A minibinder against GMP synthase subunit A

The target is GMP synthase [glutamine-hydrolyzing] subunit A.

Target sequence: MKVYVIDNGGQWTHREWRVLKYLKVDTKILPNTTPFEEIGDVDALVLSGGSPSIASEAGRMGNNGLYLDKAPYPILGICAGMQFLCTHFGGTMGPAARPEFGKATLHVDSDGDIFNGLPREFTVWQSHNDEVKTLSEDFEVLAHTDSCRIEAVKHRKRPIYGLQFHPEVENTDHGYDIFSNFLKVVEQWNK

Starting binder sequence: QEFVYIDDFEDEEDYDRFFDEFKEALFKKYGKDGSDYDFFIAFLNSEDFDEDLYEFFEEYKEERQ

In silico complex, binder last:
Amino acid sequence: MKVYVIDNGGQWTHREWRVLKYLKVDTKILPNTTPFEEIGDVDALVLSGGSPSIASEAGRMGNNGLYLDKAPYPILGICAGMQFLCTHFGGTMGPAARPEFGKATLHVDSDGDIFNGLPREFTVWQSHNDEVKTLSEDFEVLAHTDSCRIEAVKHRKRPIYGLQFHPEVENTDHGYDIFSNFLKVVEQWNK
Amino acid sequence: QEFVYIDDFEDEEDYDRFFDEFKEALFKKYGKDGSDYDFFIAFLNSEDFDEDLYEFFEEYKEERQ
Repeated sequence: MKVYVIDNGGQWTHREWRVLKYLKVDTKILPNTTPFEEIGDVDALVLSGGSPSIASEAGRMGNNGLYLDKAPYPILGICAGMQFLCTHFGGTMGPAARPEFGKATLHVDSDGDIFNGLPREFTVWQSHNDEVKTLSEDFEVLAHTDSCRIEAVKHRKRPIYGLQFHPEVENTDHGYDIFSNFLKVVEQWNK
Repeated sequence: QEFVYIDDFEDEEDYDRFFDEFKEALFKKYGKDGSDYDFFIAFLNSEDFDEDLYEFFEEYKEERQ
């Protein structure tokens, strides 16, 4: 299985790569300026977090829009990667009413897929000043925190997932399980 | 292996400053004219990343005591 990480300038892009390596995935990190045709035959992409505010700096997300439009395989967006994919498909974002940094309790609203077999509540690590405000009808909300209503999303027709929190850092409970569940989605999609 | 943990920092701005200083130190020590980002991408793909980050973190802490 081959799953590449797209670097959007995130603090923990290497940790996403590390988790995939631990899960024995063939993985590498690519610049977000990589032409889609140069990515090659992969089974999925992970879109990393980034420092840029998507509301004002979306151009710094490079070719992420092309990946979302053209990829025939699953995509997981993390933090800024989630915010970008949500707005790319017609959602809106802006400054968080309550920015989150540190531990928060995630409440799983829709279990299964990436949350399969996980508790309905667990600790996640947050680092965001912006949040998704609205979603297109093509997306459903999977989880929330007390401070942020849209913490995980899924496209209703395509295997596109977004997480506002950071599953790749050790401060998130079940982070490896979330990645493992995403890899099961990837396997099922490519059958 | 020793790791830098996010709990070692006061807040996001403290971690961001640390990480930016780490990147600048890497570029000063190993960087080439013209393509610091290509070097950084290659380094992100390296097993050495966590060890070098941790060694820099130990120096960072000592300078701030």

All structures and binding effects described here are predicted by computation, not measured in the laboratory.

Trial 1. Mutations E12R and Y37F: probably a much worse binder than the starting design, which remains the current lead. Binder Glu12 ordinarily lies against target Phe101 and hydrogen-bonds to Ser127, while binder Tyr37 hydrogen-bonds to target Asp7. The variant cannot be placed reliably. Either the charge reversal or the loss of the tyrosine hydroxyl could be responsible.

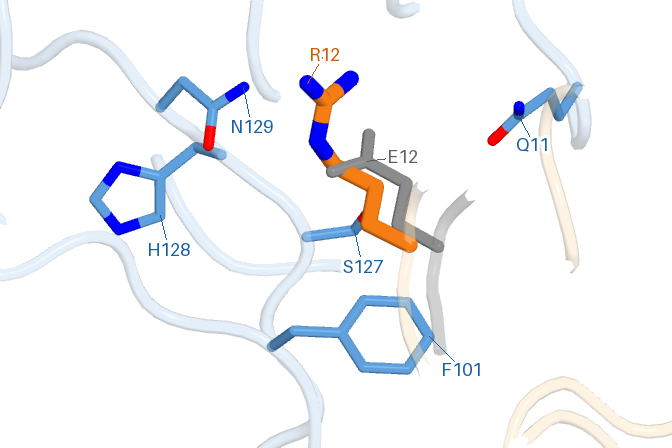
E12R near target Phe101 and Ser127, with the old side chain gray, the new one orange and target residues blue. Throughout, dashed lines are the polar contacts of just the one model drawn; some don't hold up in repeat predictions, and the text doesn't count them.

Trial 2. I6V, E12D and F49H, compared with the current lead, produce far looser predicted binding, with no dependable bound structure. Binder Ile6 contacts target Trp12, Phe101, Trp125 and Asn171, and binder Phe49 rests on target His14. Shorter side chains at 6 and 12 may fall short of their partners, and histidine is more polar than phenylalanine, but these effects cannot be separated.

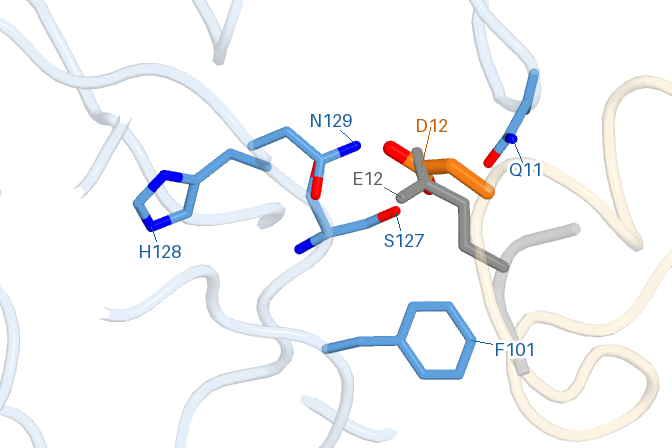
E12D, overlaid on the earlier pose, near target Phe101 and Ser127.

Trial 3. For D50G, the predicted effect on binding is strongly unfavorable. Asp50, in the binder's third helix, hydrogen-bonds to target His14 and forms salt bridges with Arg15 and Arg18. Glycine offers no charge to this basic patch and may also loosen the helix, which could explain why no convincing complex emerges.

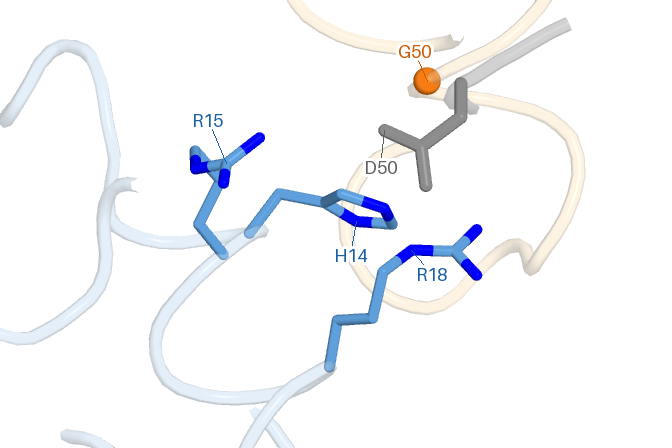
D50G beside target His14, Arg15 and Arg18.

Trial 4. The computed outcome of Y5F, D16E and I41L is essentially no change, and the current lead stands. Binder Phe5 meets target Glu170 as tyrosine does, suggesting that the hydroxyl is dispensable. Binder Glu16 gives up the aspartate's hydrogen bond to target Gln11. Binder Leu41 leaves target Asp7 for Ile29 and Leu30 while retaining Pro31, so small gains and losses may cancel.

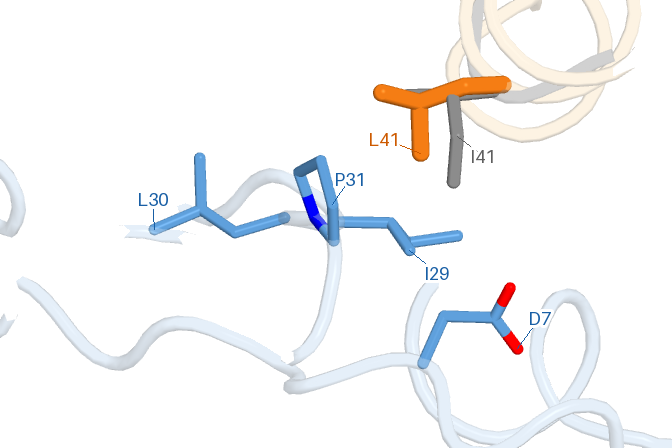
I41L among target Asp7, Ile29, Leu30 and Pro31.

Trial 5. With D50E, the binder's predicted affinity rises, and this variant becomes the current lead. Glutamate preserves the salt bridges to target Arg15 and Arg18 and trades the His14 hydrogen bond for packing against His14 and Arg15. The extra methylene plausibly adds contact surface without sacrificing charge. Elsewhere, binder Tyr15 gains a hydrogen bond to target Trp12, while binder Glu12 loses its bond to Ser127.

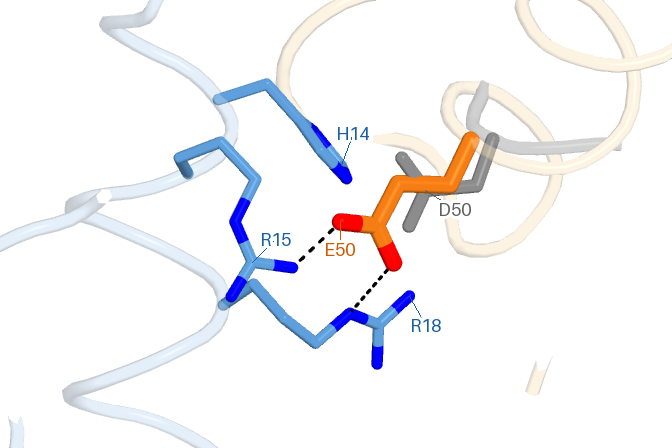
D50E beside target His14, Arg15 and Arg18.

Trial 6. Should the binder also carry I6P, E12Q and L53M, its affinity is predicted to rise sharply, and all are carried forward. Binder Pro6 keeps the isoleucine's contacts with target Trp12, Trp125, Val169 and Asn171, and may stiffen its loop. Binder Gln12 stays on target Phe101 and hydrogen-bonds to Ser127 in place of Asn129. Binder Met53 grazes target Arg15, where leucine makes no lasting contact. Binder Phe3 and the Val4 backbone now engage target Arg18 and Arg15, respectively, although binder Glu50 loses its Arg18 salt bridge. No single mutation can be credited.

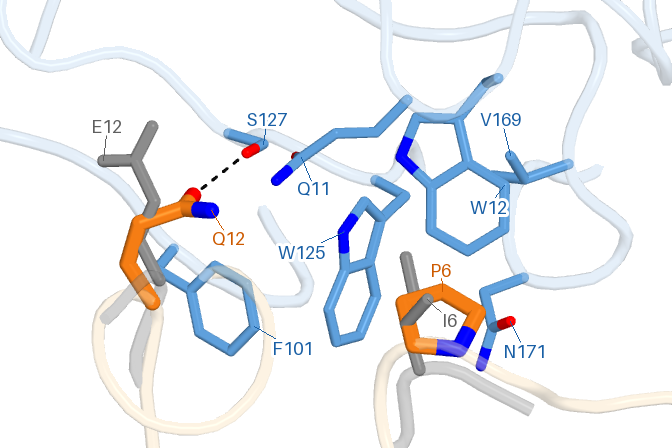
I6P and E12Q with target Trp12, Phe101, Trp125, Ser127, Val169 and Asn171.

Trial 7. Mutations F19Y, L44K and N45Q: probably a neutral change, and they are not retained. Binder Tyr19 keeps the contact with target Gln11. Binder Lys44 exchanges the leucine's contacts with target His14 and Ile29 for a salt bridge to Asp7. Binder Gln45 preserves the hydrogen bond to the target Ile29 backbone and also reaches Trp17 and Lys28. These gains may be offset as binder Ile41 slips off target Leu30 and Pro31.

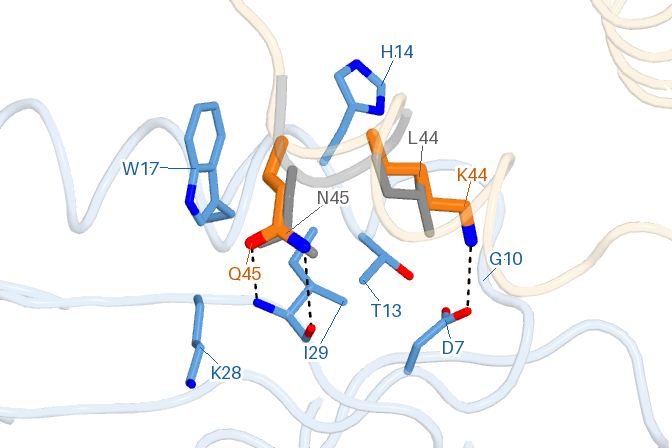
L44K and N45Q with target Asp7, His14, Trp17, Lys28 and Ile29.

Trial 8. N45Q alone, compared with the current lead, produces looser predicted binding. Glutamine again keeps the bond to the target Ile29 backbone and adds Trp17 and Lys28, while binder Ile41 loses target Leu30. The contacts, mostly gains, do not explain the decline. The other mutations in trial 7 may have compensated for this one.

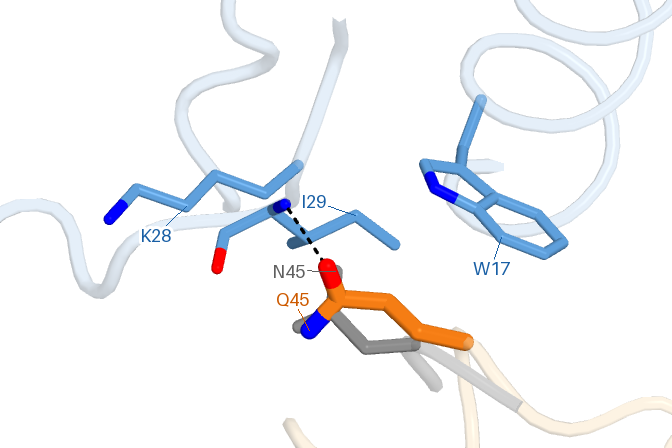
N45Q beside target Trp17, Lys28 and Ile29.

Trial 9. For Y15D with E47Q, the modelled effect is strongly unfavorable, and the binder's position becomes uncertain. Tyr15, in its first helix, sits against target Gln11, Trp12 and Phe101, a largely aromatic site likely to be inhospitable to aspartate. Binder Glu47 lies on target Trp17 and forms a salt bridge with Arg18 that glutamine cannot make. Either change could be costly.

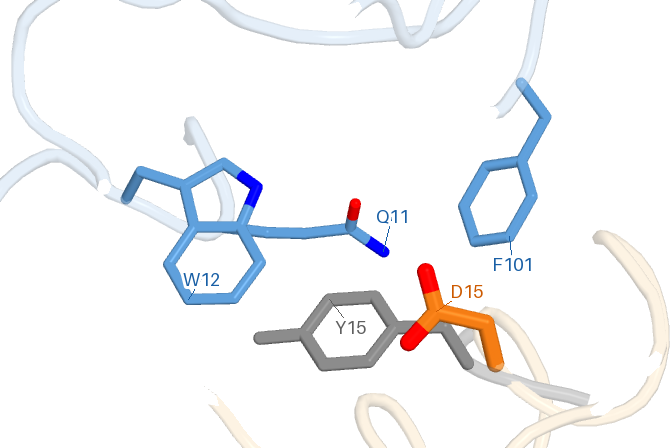
Y15D, overlaid on the earlier pose, near target Gln11, Trp12 and Phe101.

Trial 10. The predicted outcome of M53Y for engagement of the target is a large loss, with no trustworthy pose. Binder Met53 only brushes target Arg15, so lost contact hardly accounts for this. A bulky, rigid ring may crowd the interface or disturb the binder's own packing.

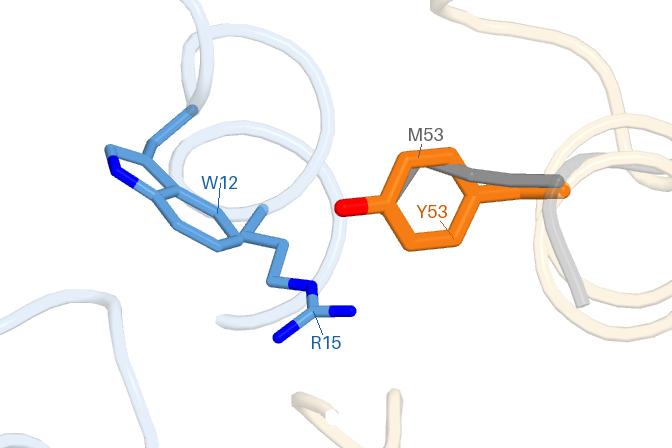
M53Y, overlaid on the earlier pose, near target Trp12 and Arg15.

Trial 11. With F3Q, D11Y and Q12I, predicted affinity falls steeply, and no reliable complex forms. In the current lead, binder Phe3 rests on target Arg18, and binder Asp11 scarcely meets target Phe101. Isoleucine at 12 cannot reproduce the glutamine's hydrogen bond to target Ser127, though the ring removed at 3 or added at 11 may matter as much.

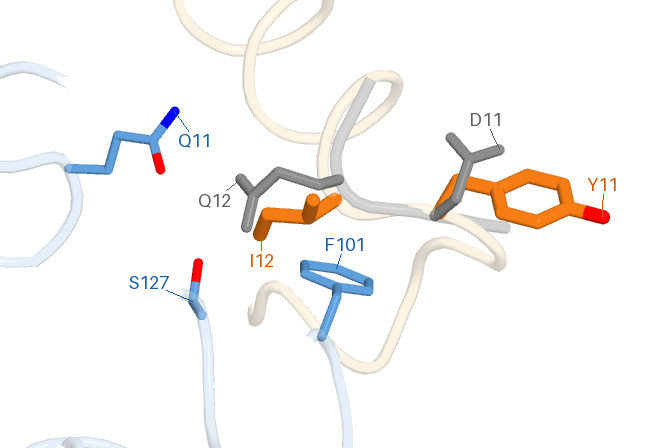
Q12I and D11Y, overlaid on the earlier pose, near target Gln11, Phe101 and Ser127.

Trial 12. Should the binder carry S46N, its affinity is expected to fall. Ser46, in a binder loop, lightly touches target His14 and Trp17, whereas asparagine skims only His14. Despite new hydrogen bonds elsewhere, binder Tyr15, Phe19 and Ile41 lose packing against target Phe101, Gln11 and Leu30, respectively. The larger residue may shift how the binder sits.

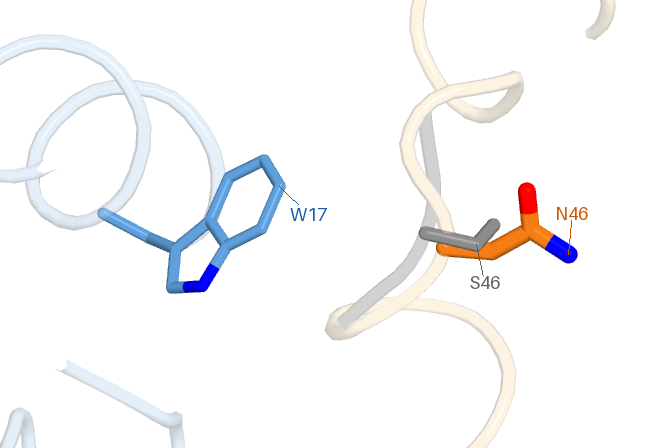
S46N beside target Trp17.

Trial 13. Mutations F3M and Y15L: probably a better binder, which becomes the current lead. Binder Met3 contacts target Arg15 rather than Arg18, and binder Leu15 keeps the tyrosine's contacts with target Gln11, Trp12 and Phe101. Binder Gln12 gains a hydrogen bond to target Gln11 and binder Phe19 reaches Trp12, although binder Ile41 leaves target Ile29 and Leu30. The smaller leucine may let the first helix settle closer, but its contribution is not isolated.

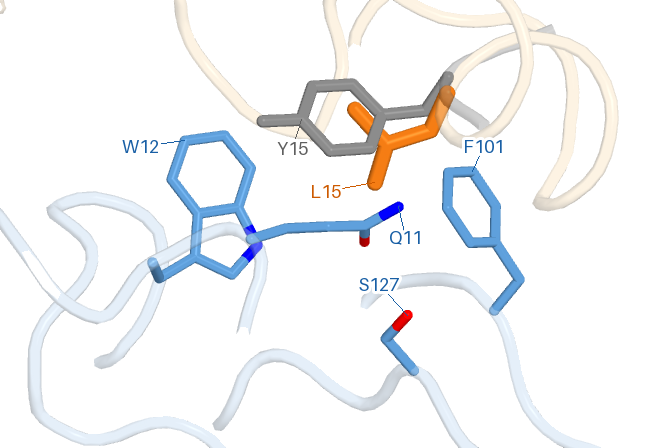
Y15L among target Gln11, Trp12, Phe101 and Ser127.

Trial 14. P6M and Y37I, compared with the current lead, produce far looser predicted binding and no credible pose. Methionine replaces the compact proline lying against target Trp12 and Trp125 with a long, flexible chain. Isoleucine cannot supply binder Tyr37's hydrogen bond to target Asp7. That hydroxyl is also missing in trial 1, which suggests, without proving, that it matters.

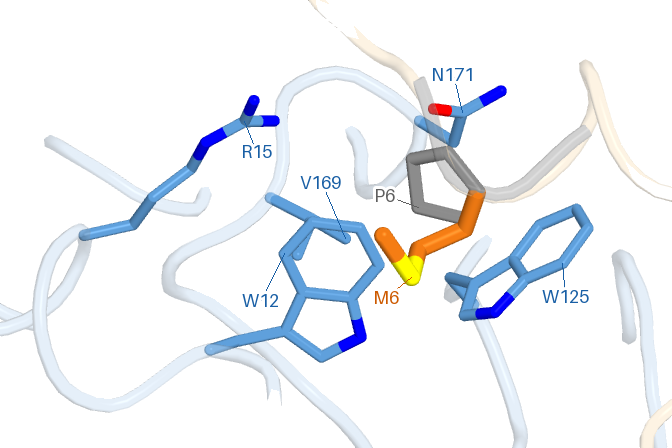
P6M, overlaid on the earlier pose, near target Trp12, Trp125, Val169 and Asn171.

Trial 15. For F9Y, the predicted effect is strongly unfavorable, and the binding mode is left unresolved. Phe9, in a binder loop, makes only marginal contact with target Phe101, so the contacts give no explanation. The added hydroxyl might be poorly accommodated within the binder itself.

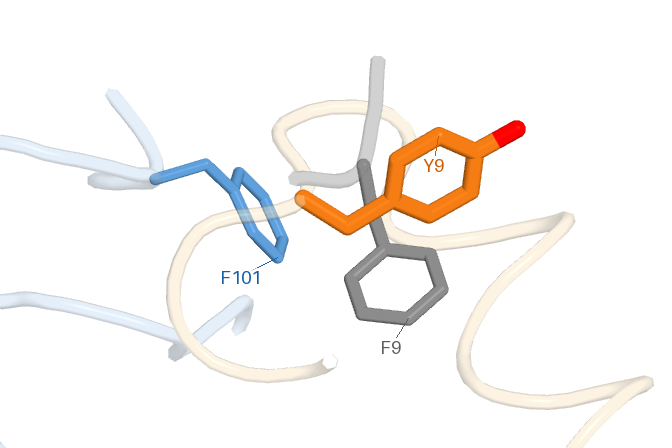
F9Y beside target Phe101.

Trial 16. The computed outcome of I41M is a large loss, again without a dependable structure. Ile41, in the binder's second helix, lies against target Asp7 and Pro31. Since leucine is tolerated in trial 4, this site may prefer a compact, branched side chain to a flexible, linear one.

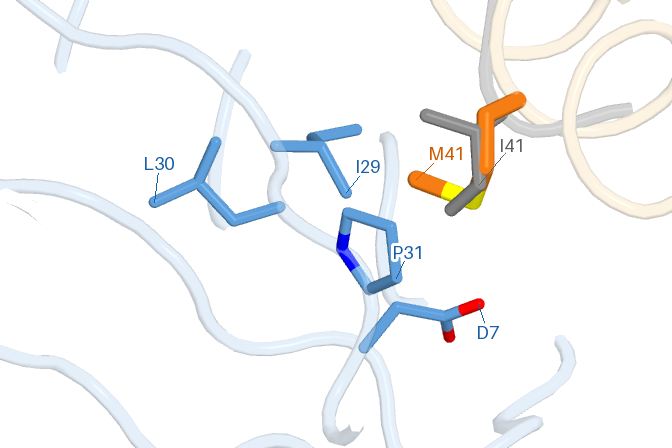
I41M among target Asp7, Ile29, Leu30 and Pro31.

Trial 17. With I41W and L44T, predicted affinity falls sharply. Binder Trp41 still meets target Asp7 and Pro31, but Thr44 loses the leucine's close packing and its backbone hydrogen bond to target His14. Binder Tyr37 also parts from target Asp7 and Pro31, and binder Glu47 from target Trp17. Excess bulk at 41, too little at 44, or both may unseat the second helix.

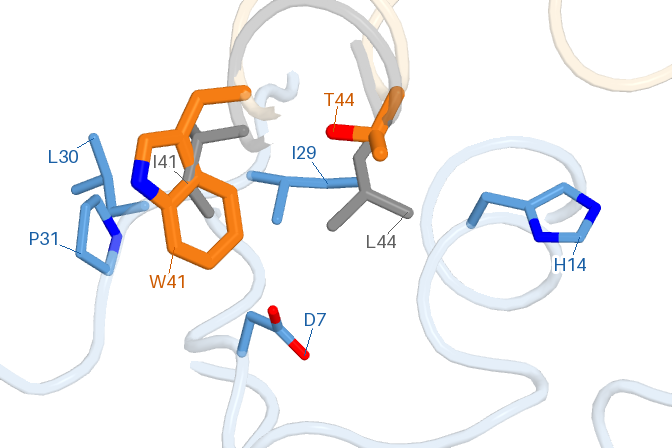
I41W and L44T with target Asp7, His14, Ile29 and Pro31.

The best design is that of trial 13, carrying F3M, I6P, E12Q, Y15L, D50E and L53M. It is predicted to bind far better than the starting design, with a confidently modelled interface.

Final binder sequence: QEMVYPDDFEDQEDLDRFFDEFKEALFKKYGKDGSDYDFFIAFLNSEDFEEDMYEFFEEYKEERQ

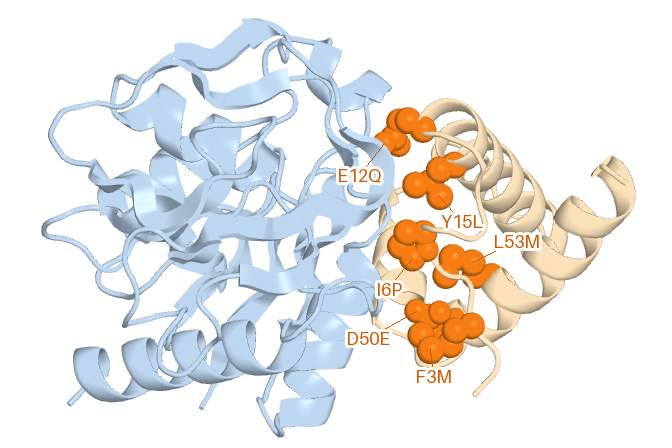
The final complex, with the target pale blue, the binder pale orange and side chains that differ from the start shown as orange spheres.

The predictions favor nonpolar binder residues on the target's aromatic surface: Pro6 against Trp12 and Trp125, and Leu15 and Phe19 around Trp12. Binder Gln12 and Asp16 supply hydrogen bonds to neighboring target Gln11, with Gln12 also reaching Ser127, and binder Asp7 bonds to target Asn171. Along target Asp7, Ile29 and Pro31, the preferred binder residues are a hydroxyl-bearing Tyr37, branched aliphatics at 41 and 44, and a short amide at 45. Target Arg15 and Arg18 call for acidic partners, supplied by binder Glu50 and Glu47, with the evidence clearest for glutamate at 50.

The predictions disfavor glycine at binder position 50, methionine at 41, glutamine alone at 45, and even peripheral enlargements such as F9Y, S46N and M53Y. Charge at 15, removal of the Tyr37 hydroxyl, and arginine, aspartate or isoleucine at 12 also appear risky, although each is tested only alongside other mutations.